# A nanobody interface on a Microbulbifer DUF6795 protein

A site built from β-strands and their connecting loops poses a problem of mixed chemistry. On this DUF6795 domain-containing protein from Microbulbifer, nonpolar side chains lay among polar and charged ones, and a binder had to cover the former without depriving the latter of partners. All structures and binding effects described here were computed, and none was measured in the laboratory.

Target sequence: MAFLNPLKACTFSEMKIRLTLNGEPAAGAKVIRTIDWKDEQVDFFTSDEDGNIDLPAKFESSFTQALPVEFISSQSINVEYKNNNYLIWIYAKRNPGENSEMNGNPINLTCELSDEPKTERKFKSAVKTSCKFI

Starting nanobody (VHH): QVQLVETGGGLVQAGGSLRLSCATSGFTFSYYRMGWYRQAPGKERELVASIGILGKLRYADSVKGRFTISRDNAKNTISLEMNSLKPDDTAVYYCNIKLPTVTREDNWGQGTQVTVSS

Co-folded model of the target and the binder:
């Protein structure tokens, strides 16, 4: 097929996450991902026996996203575990490039659910997260 | 327990202004989607304005340019500034929050009446 390749915007880069609660694996935790670019999209995931989860990348077509309009993809991740809800990630992704959240680096996180989210300013953009980068 | 309490409704002449406020409690407020909906007699409840997880704003076409939604995280309130009111804006206005849970249950206030006279 002749391929007219529209520009694609990465609204959320792949993240590999290990979840713990008080140092123990948070196995079977329900993960709620919210991505808000043109429309709000909500996805659900479940962590494995070791508390690990892979959140795959999400892309949107640039033809339907009205580029070169300013790109801002709002991201949040909540975890529901043992009848509690924990916010672990909130970020405004302003670059449509894959992995731009972390300056092009792969995103591998460990997240202790008992930690309170804090604003981290060590990269180009502020992120509010309870997670540590590996 | 989530609680939402709307205030600021009333009777106003066409062309006038009102400011609605929604006081919230029972959850950590800061980053959840919240919004204002309205329901006129005989009509379905419709979105008026919403504010998303990083302040992203959405408005119904019928109110764009006249209404402004805002959120005050320190006071756990959202507000709707309504200017250039028209009789067609007459409705019960409801505050809503969408919690990021697997059940996705909406949380609604009791509503506040706005009546715009010609």
């Amino acid at each position: 097929m002749a391929f007219l390749n529209p520009l694609k915007a990465c609204t959320f880069s792949e993240m590999k996450i290990r979840l713990t609660l008080n140092g123990e694996p948070a196995a079977g935790a329900k993960v709620i991902r919210t991505i808000d670019w043109k429309d709000e999209q909500v996805d659900f995931f479940t962590s494995d026996e070791d508390g690990n989860i892979d959140l795959p990348a999400k892309f949107e077509s640039s033809f339907t996203q009205a580029l070169p309009v300013e790109f801002i993809s709002s991201q949040s991740i909540n975890v529901e575990y043992k009848n509690n809800n924990y916010l672990i990630w909130i970020y405004a992704k302003r670059n449509p490039g894959e992995n731009s959240e972390m300056n092009g680096n792969p995103i591998n996180l460990t997240c202790e659910l008992s930690d309170e989210p804090k604003t981290e300013r060590k990269f180009k953009s502020a992120v509010k997260t309870s997670c540590k980068f590996i | 327990q989530v609680q939402l309490v709307e205030t600021g409704g009333g009777l106003v002449q066409a062309g006038g202004s009102l400011r609605l406020s929604c006081a919230t409690s029972g959850f950590t407020f800061s980053y959840y989607r919240m919004g204002w909906y309205r329901q006129a007699p005989g009509k379905e409840r419709e979105l008026v304005a919403s504010i998303g997880i990083l302040g992203k704003l959405r408005y119904a076409d019928s109110v764009k340019g006249r209404f402004t939604i805002s959120r005050d995280n320190a006071k756990n309130t959202i507000s709707l500034e309504m200017n250039s009111l028209k009789p067609d804006d007459t409705a019960v206005y409801y505050c809503n929050i969408k919690l990021p849970t697997v059940t996705r249950e909406d949380n609604w206030g009791q509503g506040t009446q706005v009546t715009v006279s010609s």

Residues are numbered sequentially along each chain, without an antibody numbering scheme. Every mutation was in the nanobody, and each variant was compared with its parent, the best design up to that point.

## The CDR loops on the target's strands

R33K in CDR1, combined with P100R in CDR3, came out behind in the prediction. In the parent, R33 formed a salt bridge with target E40, while P100 lay against target N78 and hydrogen-bonded through its backbone to N85. The variant could not be placed reliably, so the loss could not be traced to either mutation.

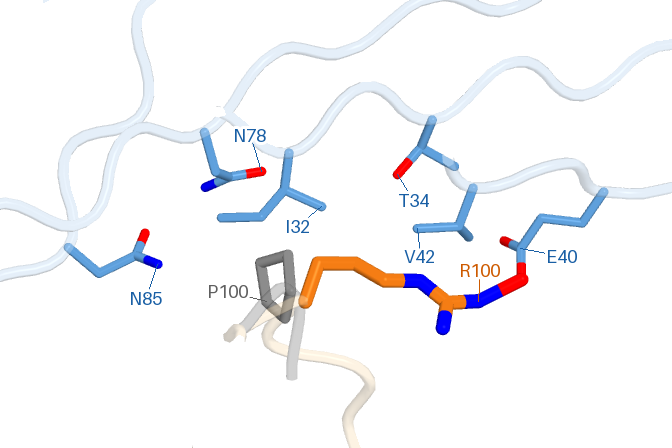
P100R near target I32, V42, N78 and N85, with the old side chain gray, the new one orange and target residues blue. Only one of the repeated predictions is pictured each time, with dashes for its possible hydrogen bonds; the description keeps to bonds found in a majority of the models.

Predicted affinity was also lower for L54W in CDR2 together with P100T. L54 had rested on target S74, I90 and A92, and no dependable pose emerged for the variant. Tryptophan may have been too bulky, or CDR3 may have needed the rigidity of proline.

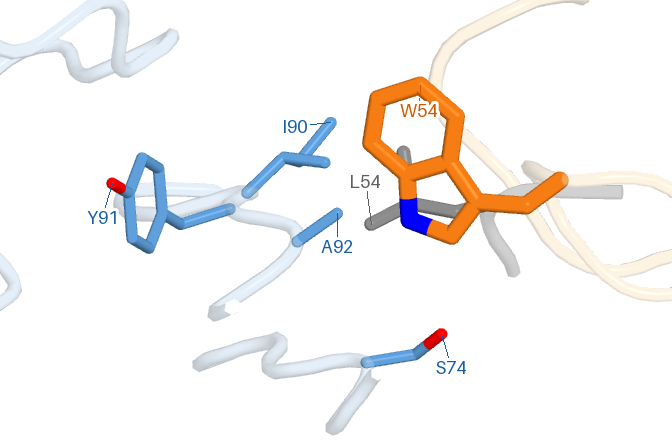
L54W beside target S74, I90, Y91 and A92.

R33S alone fell behind in the prediction. Serine has neither the charge nor the reach to replace the salt bridge to target E40, which plausibly explained why the binding geometry became uncertain.

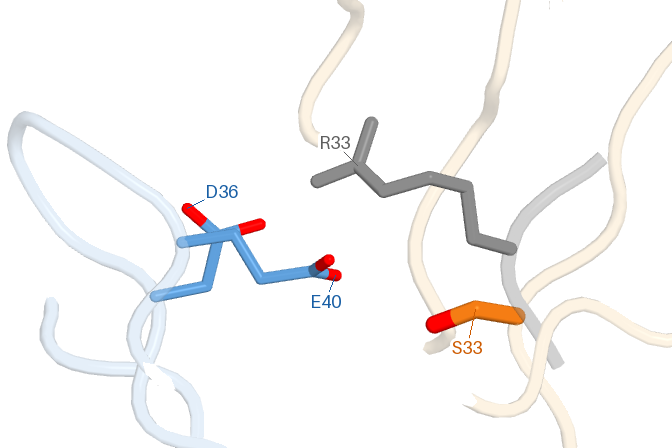
R33S with target D36 and E40.

The CDR2 pair I53M and L54F came out ahead in the prediction and became the parent. Methionine retained the isoleucine's contacts with target S74 and S76 and added T34, Q75 and I90. Phenylalanine kept the leucine's partners and also reached target Y91. Both appeared to cover more of the strand surface, so neither could take sole credit.

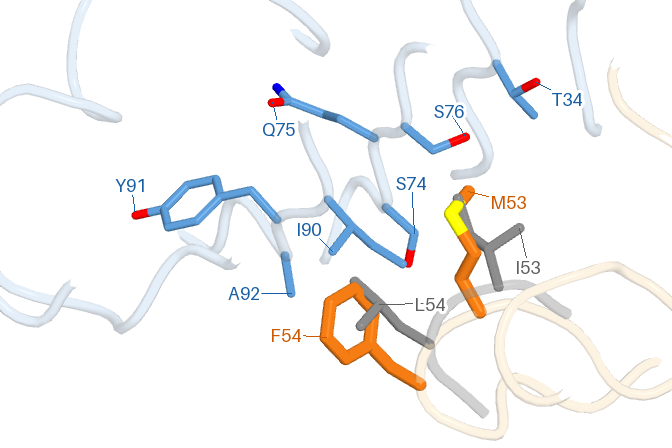
I53M and L54F among target T34, S74, S76, I90, Y91 and A92.

Y31D in CDR1 with T103V in CDR3 raised predicted affinity again, and both were carried forward. Like the tyrosine, D31 touched target L87 and I90, but it added a salt bridge to K128. Position 103 had no persistent target contact before or after. Elsewhere, binder K98 paired with target E40, R33 exchanged a salt bridge to D36 for contacts with T34 and S76, and M53 lost T34 and S74. The new ion pairs were a likely source of the gain, although neither mutation was tested alone.

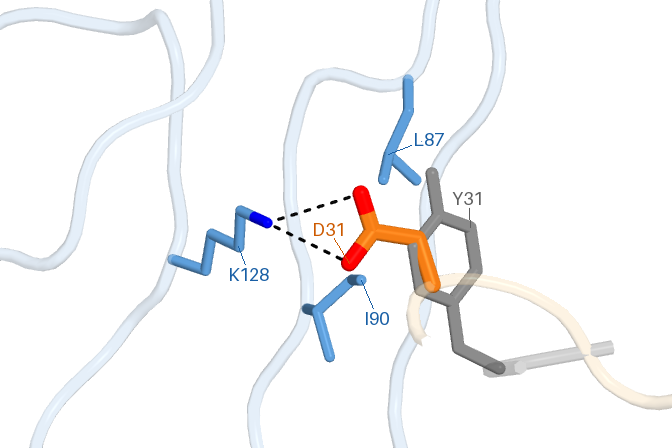
Y31D with target L87, I90 and K128.

## Contacts around target I90

Predicted affinity was much lower with M53R and F54I in CDR2. Arginine lay against target I90, which methionine had only grazed. Isoleucine, however, merely brushed target I72 and A92, giving up the ring's broad contact, and binder R33 lost T34 and S76. Poorer packing at 54 and an added positive charge at 53 could both have contributed.

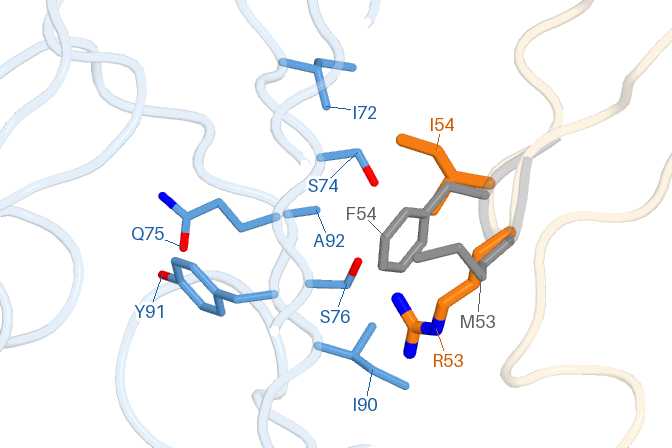
M53R and F54I near target I72, S74, S76, I90, Y91 and A92.

D31S combined with F54R came out far behind in the prediction. It removed the carboxylate that paired with target K128 and replaced the ring on target I90, Y91 and A92 with a charged chain. The modelled complex was too uncertain to show which mattered more.

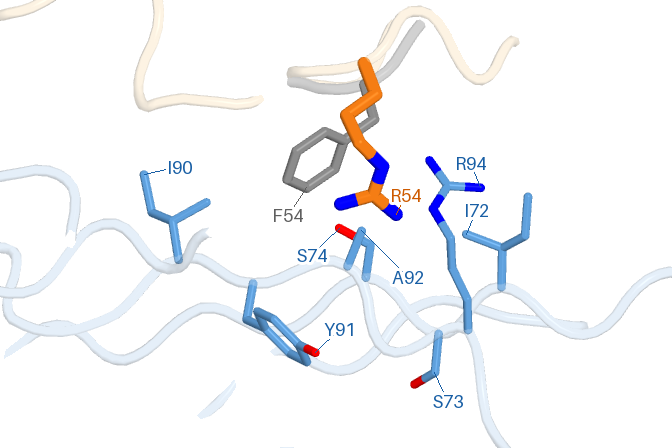
F54R, laid onto the parent's pose, with target S74, I90, Y91, A92 and R94.

## CDR3 and its neighbours in the paratope

T101S in CDR3 lowered predicted affinity sharply. Threonine had made only glancing contact with target I32 and E80; serine grazed F44 instead, and binder R33 lost its hydrogen bond to target S76. These small changes did not explain so large an effect, though the branched threonine may have helped shape the loop.

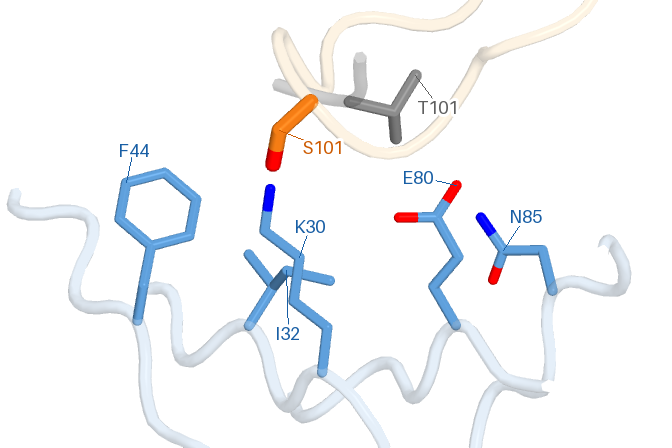
T101S near target I32, F44 and E80.

The nearby mutation L99A came out behind in the prediction. Leucine had packed against target N78, whereas alanine made no lasting contact, and binder R33 again lost T34 and S76. The larger side chain probably helped seat CDR3 on the strands.

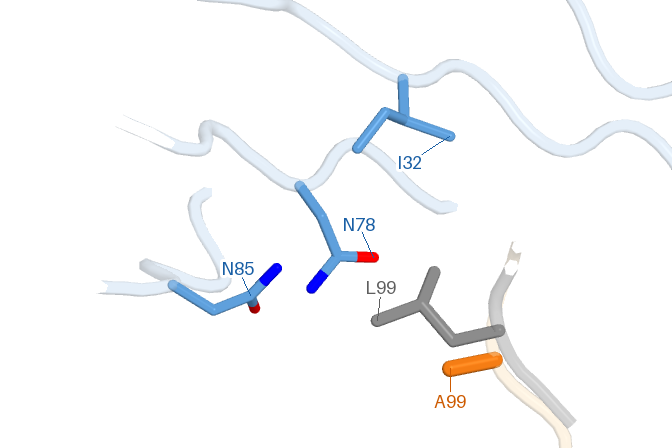
L99A with target I32, N78 and N85.

For Y32L in CDR1 with P100H, predicted affinity was far lower. Y32 had only skimmed target N78 and L87, while P100 in this parent sat on V42 and F44, a nonpolar pair suited to its ring. The variant had no credible pose, and the two effects could not be separated.

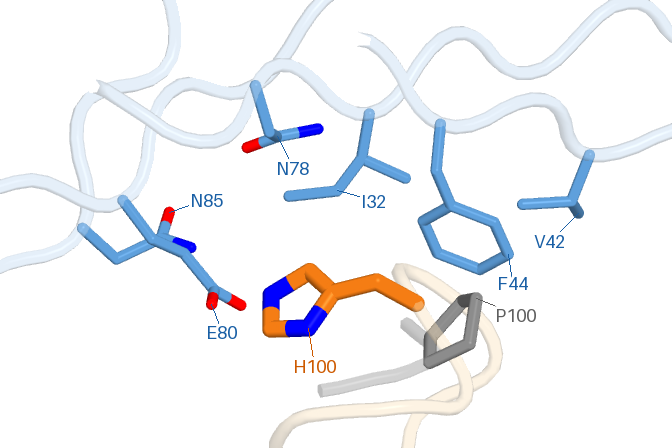
P100H near target I32, V42, F44 and N78.

F54Y together with P100L finished behind in the prediction. Tyrosine kept target S74 and A92 but lost I90 and Y91, and leucine kept target V42 but lost F44. Even these fairly conservative replacements thinned the packing at both sites, suggesting that shape mattered as well as hydrophobicity.

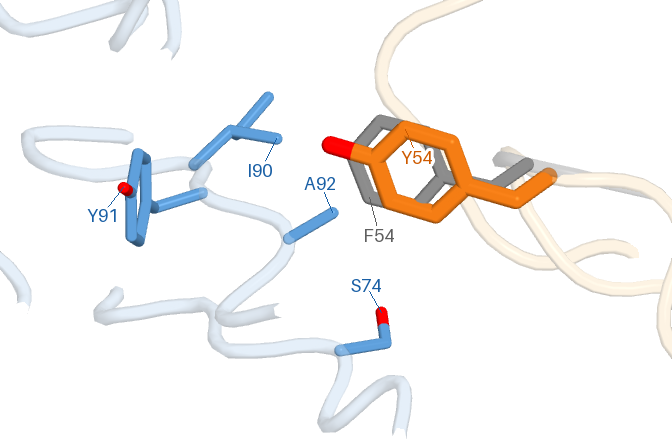
F54Y beside target S74, I90, Y91 and A92.

## Charged positions across the interface

D31W in CDR1 gave a much lower predicted affinity. Tryptophan could not reproduce the salt bridge to target K128, and the complex was no longer modelled with confidence. Because tyrosine had been accommodated here, the greater bulk of the indole may have compounded the loss of charge.

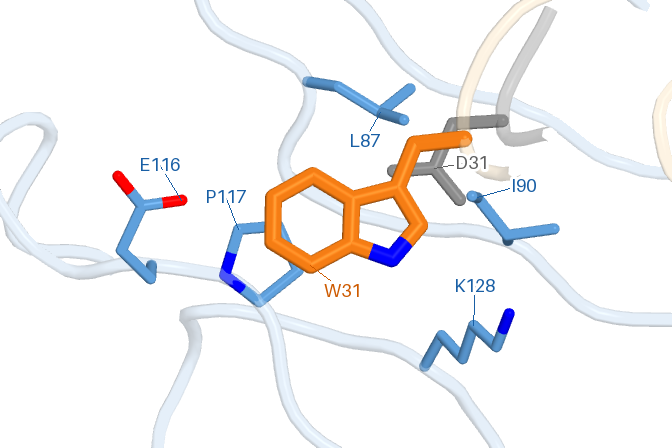
D31W with target L87, I90, E116, P117 and K128.

K98L in CDR3 also came out far behind in the prediction. The lysine's salt bridge to target E40 gave way to a marginal leucine contact. Binder R33 shifted onto E40 and away from T34 and S76, apparently without compensating. This single mutation argued for a positive charge at 98.

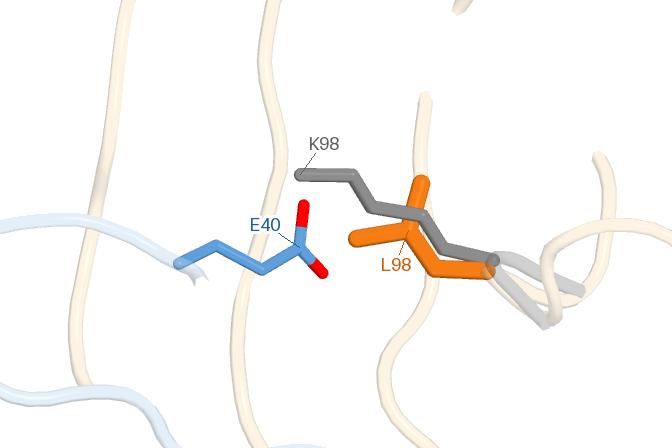
K98L beside target E40.

L57T in CDR2 with R104F in CDR3 came out far ahead in the prediction, and the pair was retained. Position 57 made no consistent target contact as either residue. R104, which had touched target V42 and F44 in the starting design, had no stable partner in the parent. Phenylalanine packed on target N85, and binder L99 gained target I32. Better seating of CDR3 was a reasonable inference, but an indirect contribution from T57 could not be excluded.

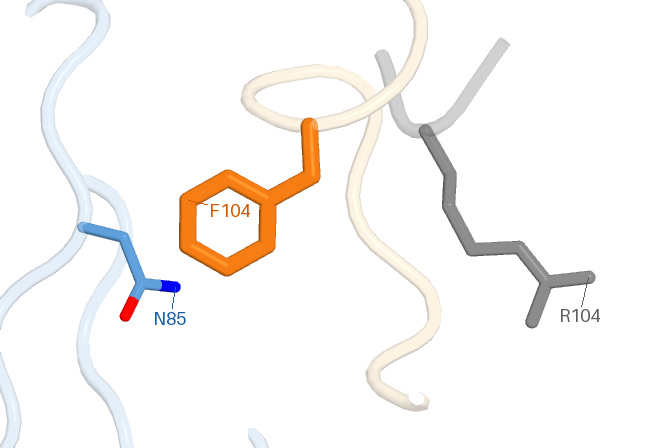
R104F with target N85.

Predicted affinity dropped steeply for R58E in CDR2 with L99K. R58 had formed a salt bridge with target D36, hydrogen-bonded to the backbone of W37 and K38, and packed on D39. Glutamate would probably be repelled by this acidic stretch, while lysine at 99 brought charge to a position that had covered target I32 and N78. No reliable pose was available to distinguish these explanations.

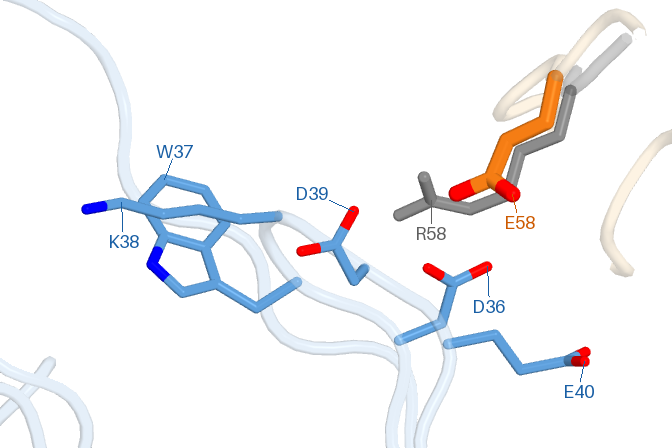
R58E near target D36, W37, K38, D39 and E40.

With M53E in CDR2, predicted affinity was higher, and the mutation was kept. Glutamate packed on target I90 as methionine had, and formed no salt bridge with the target. Binder R33, meanwhile, traded hydrogen bonds to target S74 and S76 for packing on E40 and a salt bridge to D36. The benefit may therefore have been indirect, arising from a repositioned arginine.

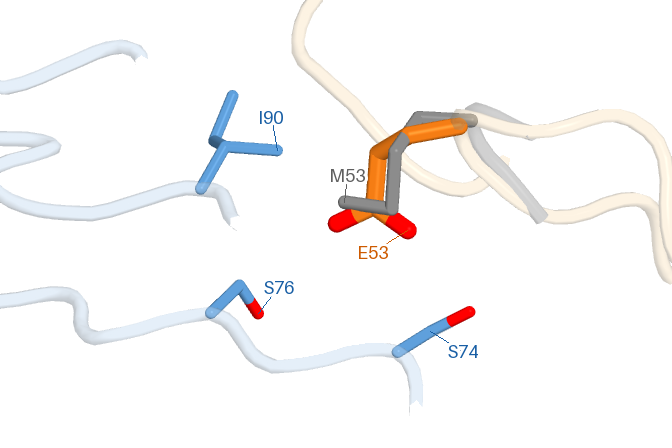
M53E with target S74, S76 and I90.

## The interface as a whole

The best design carried Y31D, I53E, L54F, L57T, T103V and R104F. Its interface was modelled confidently, and its predicted affinity was much higher than that of the starting nanobody.

Final nanobody: QVQLVETGGGLVQAGGSLRLSCATSGFTFSDYRMGWYRQAPGKERELVASIGEFGKTRYADSVKGRFTISRDNAKNTISLEMNSLKPDDTAVYYCNIKLPTVVFEDNWGQGTQVTVSS

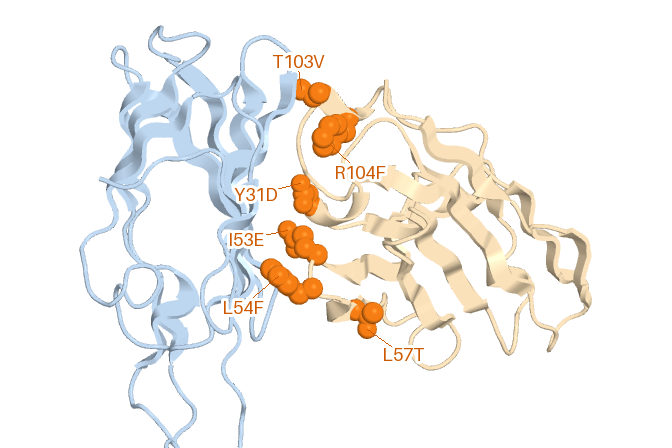
The final complex, with the target pale blue, the binder pale orange and side chains that differ from the start as orange spheres.

The predictions favored positive side chains at binder positions 33, 58 and 98, facing target D36 and E40, and an aspartate at 31 opposite target K128. Between these charges, the preferred designs placed F54 on target I90, Y91 and A92, L99 on I32 and N78, and P100 on I32, V42 and F44. Glutamate was favored over methionine at 53. The remaining CDR3 contacts came from T101, hydrogen-bonded to target E80, and from V103 and F104 around target N85.

The predictions argued against removing the charge at 33 or 98, putting tryptophan at 31, or trimming the side chain at 99 or 101. Variants that replaced R58, F54 or P100 also all came out behind, although each carried a second mutation, so the case for keeping these residues was less direct.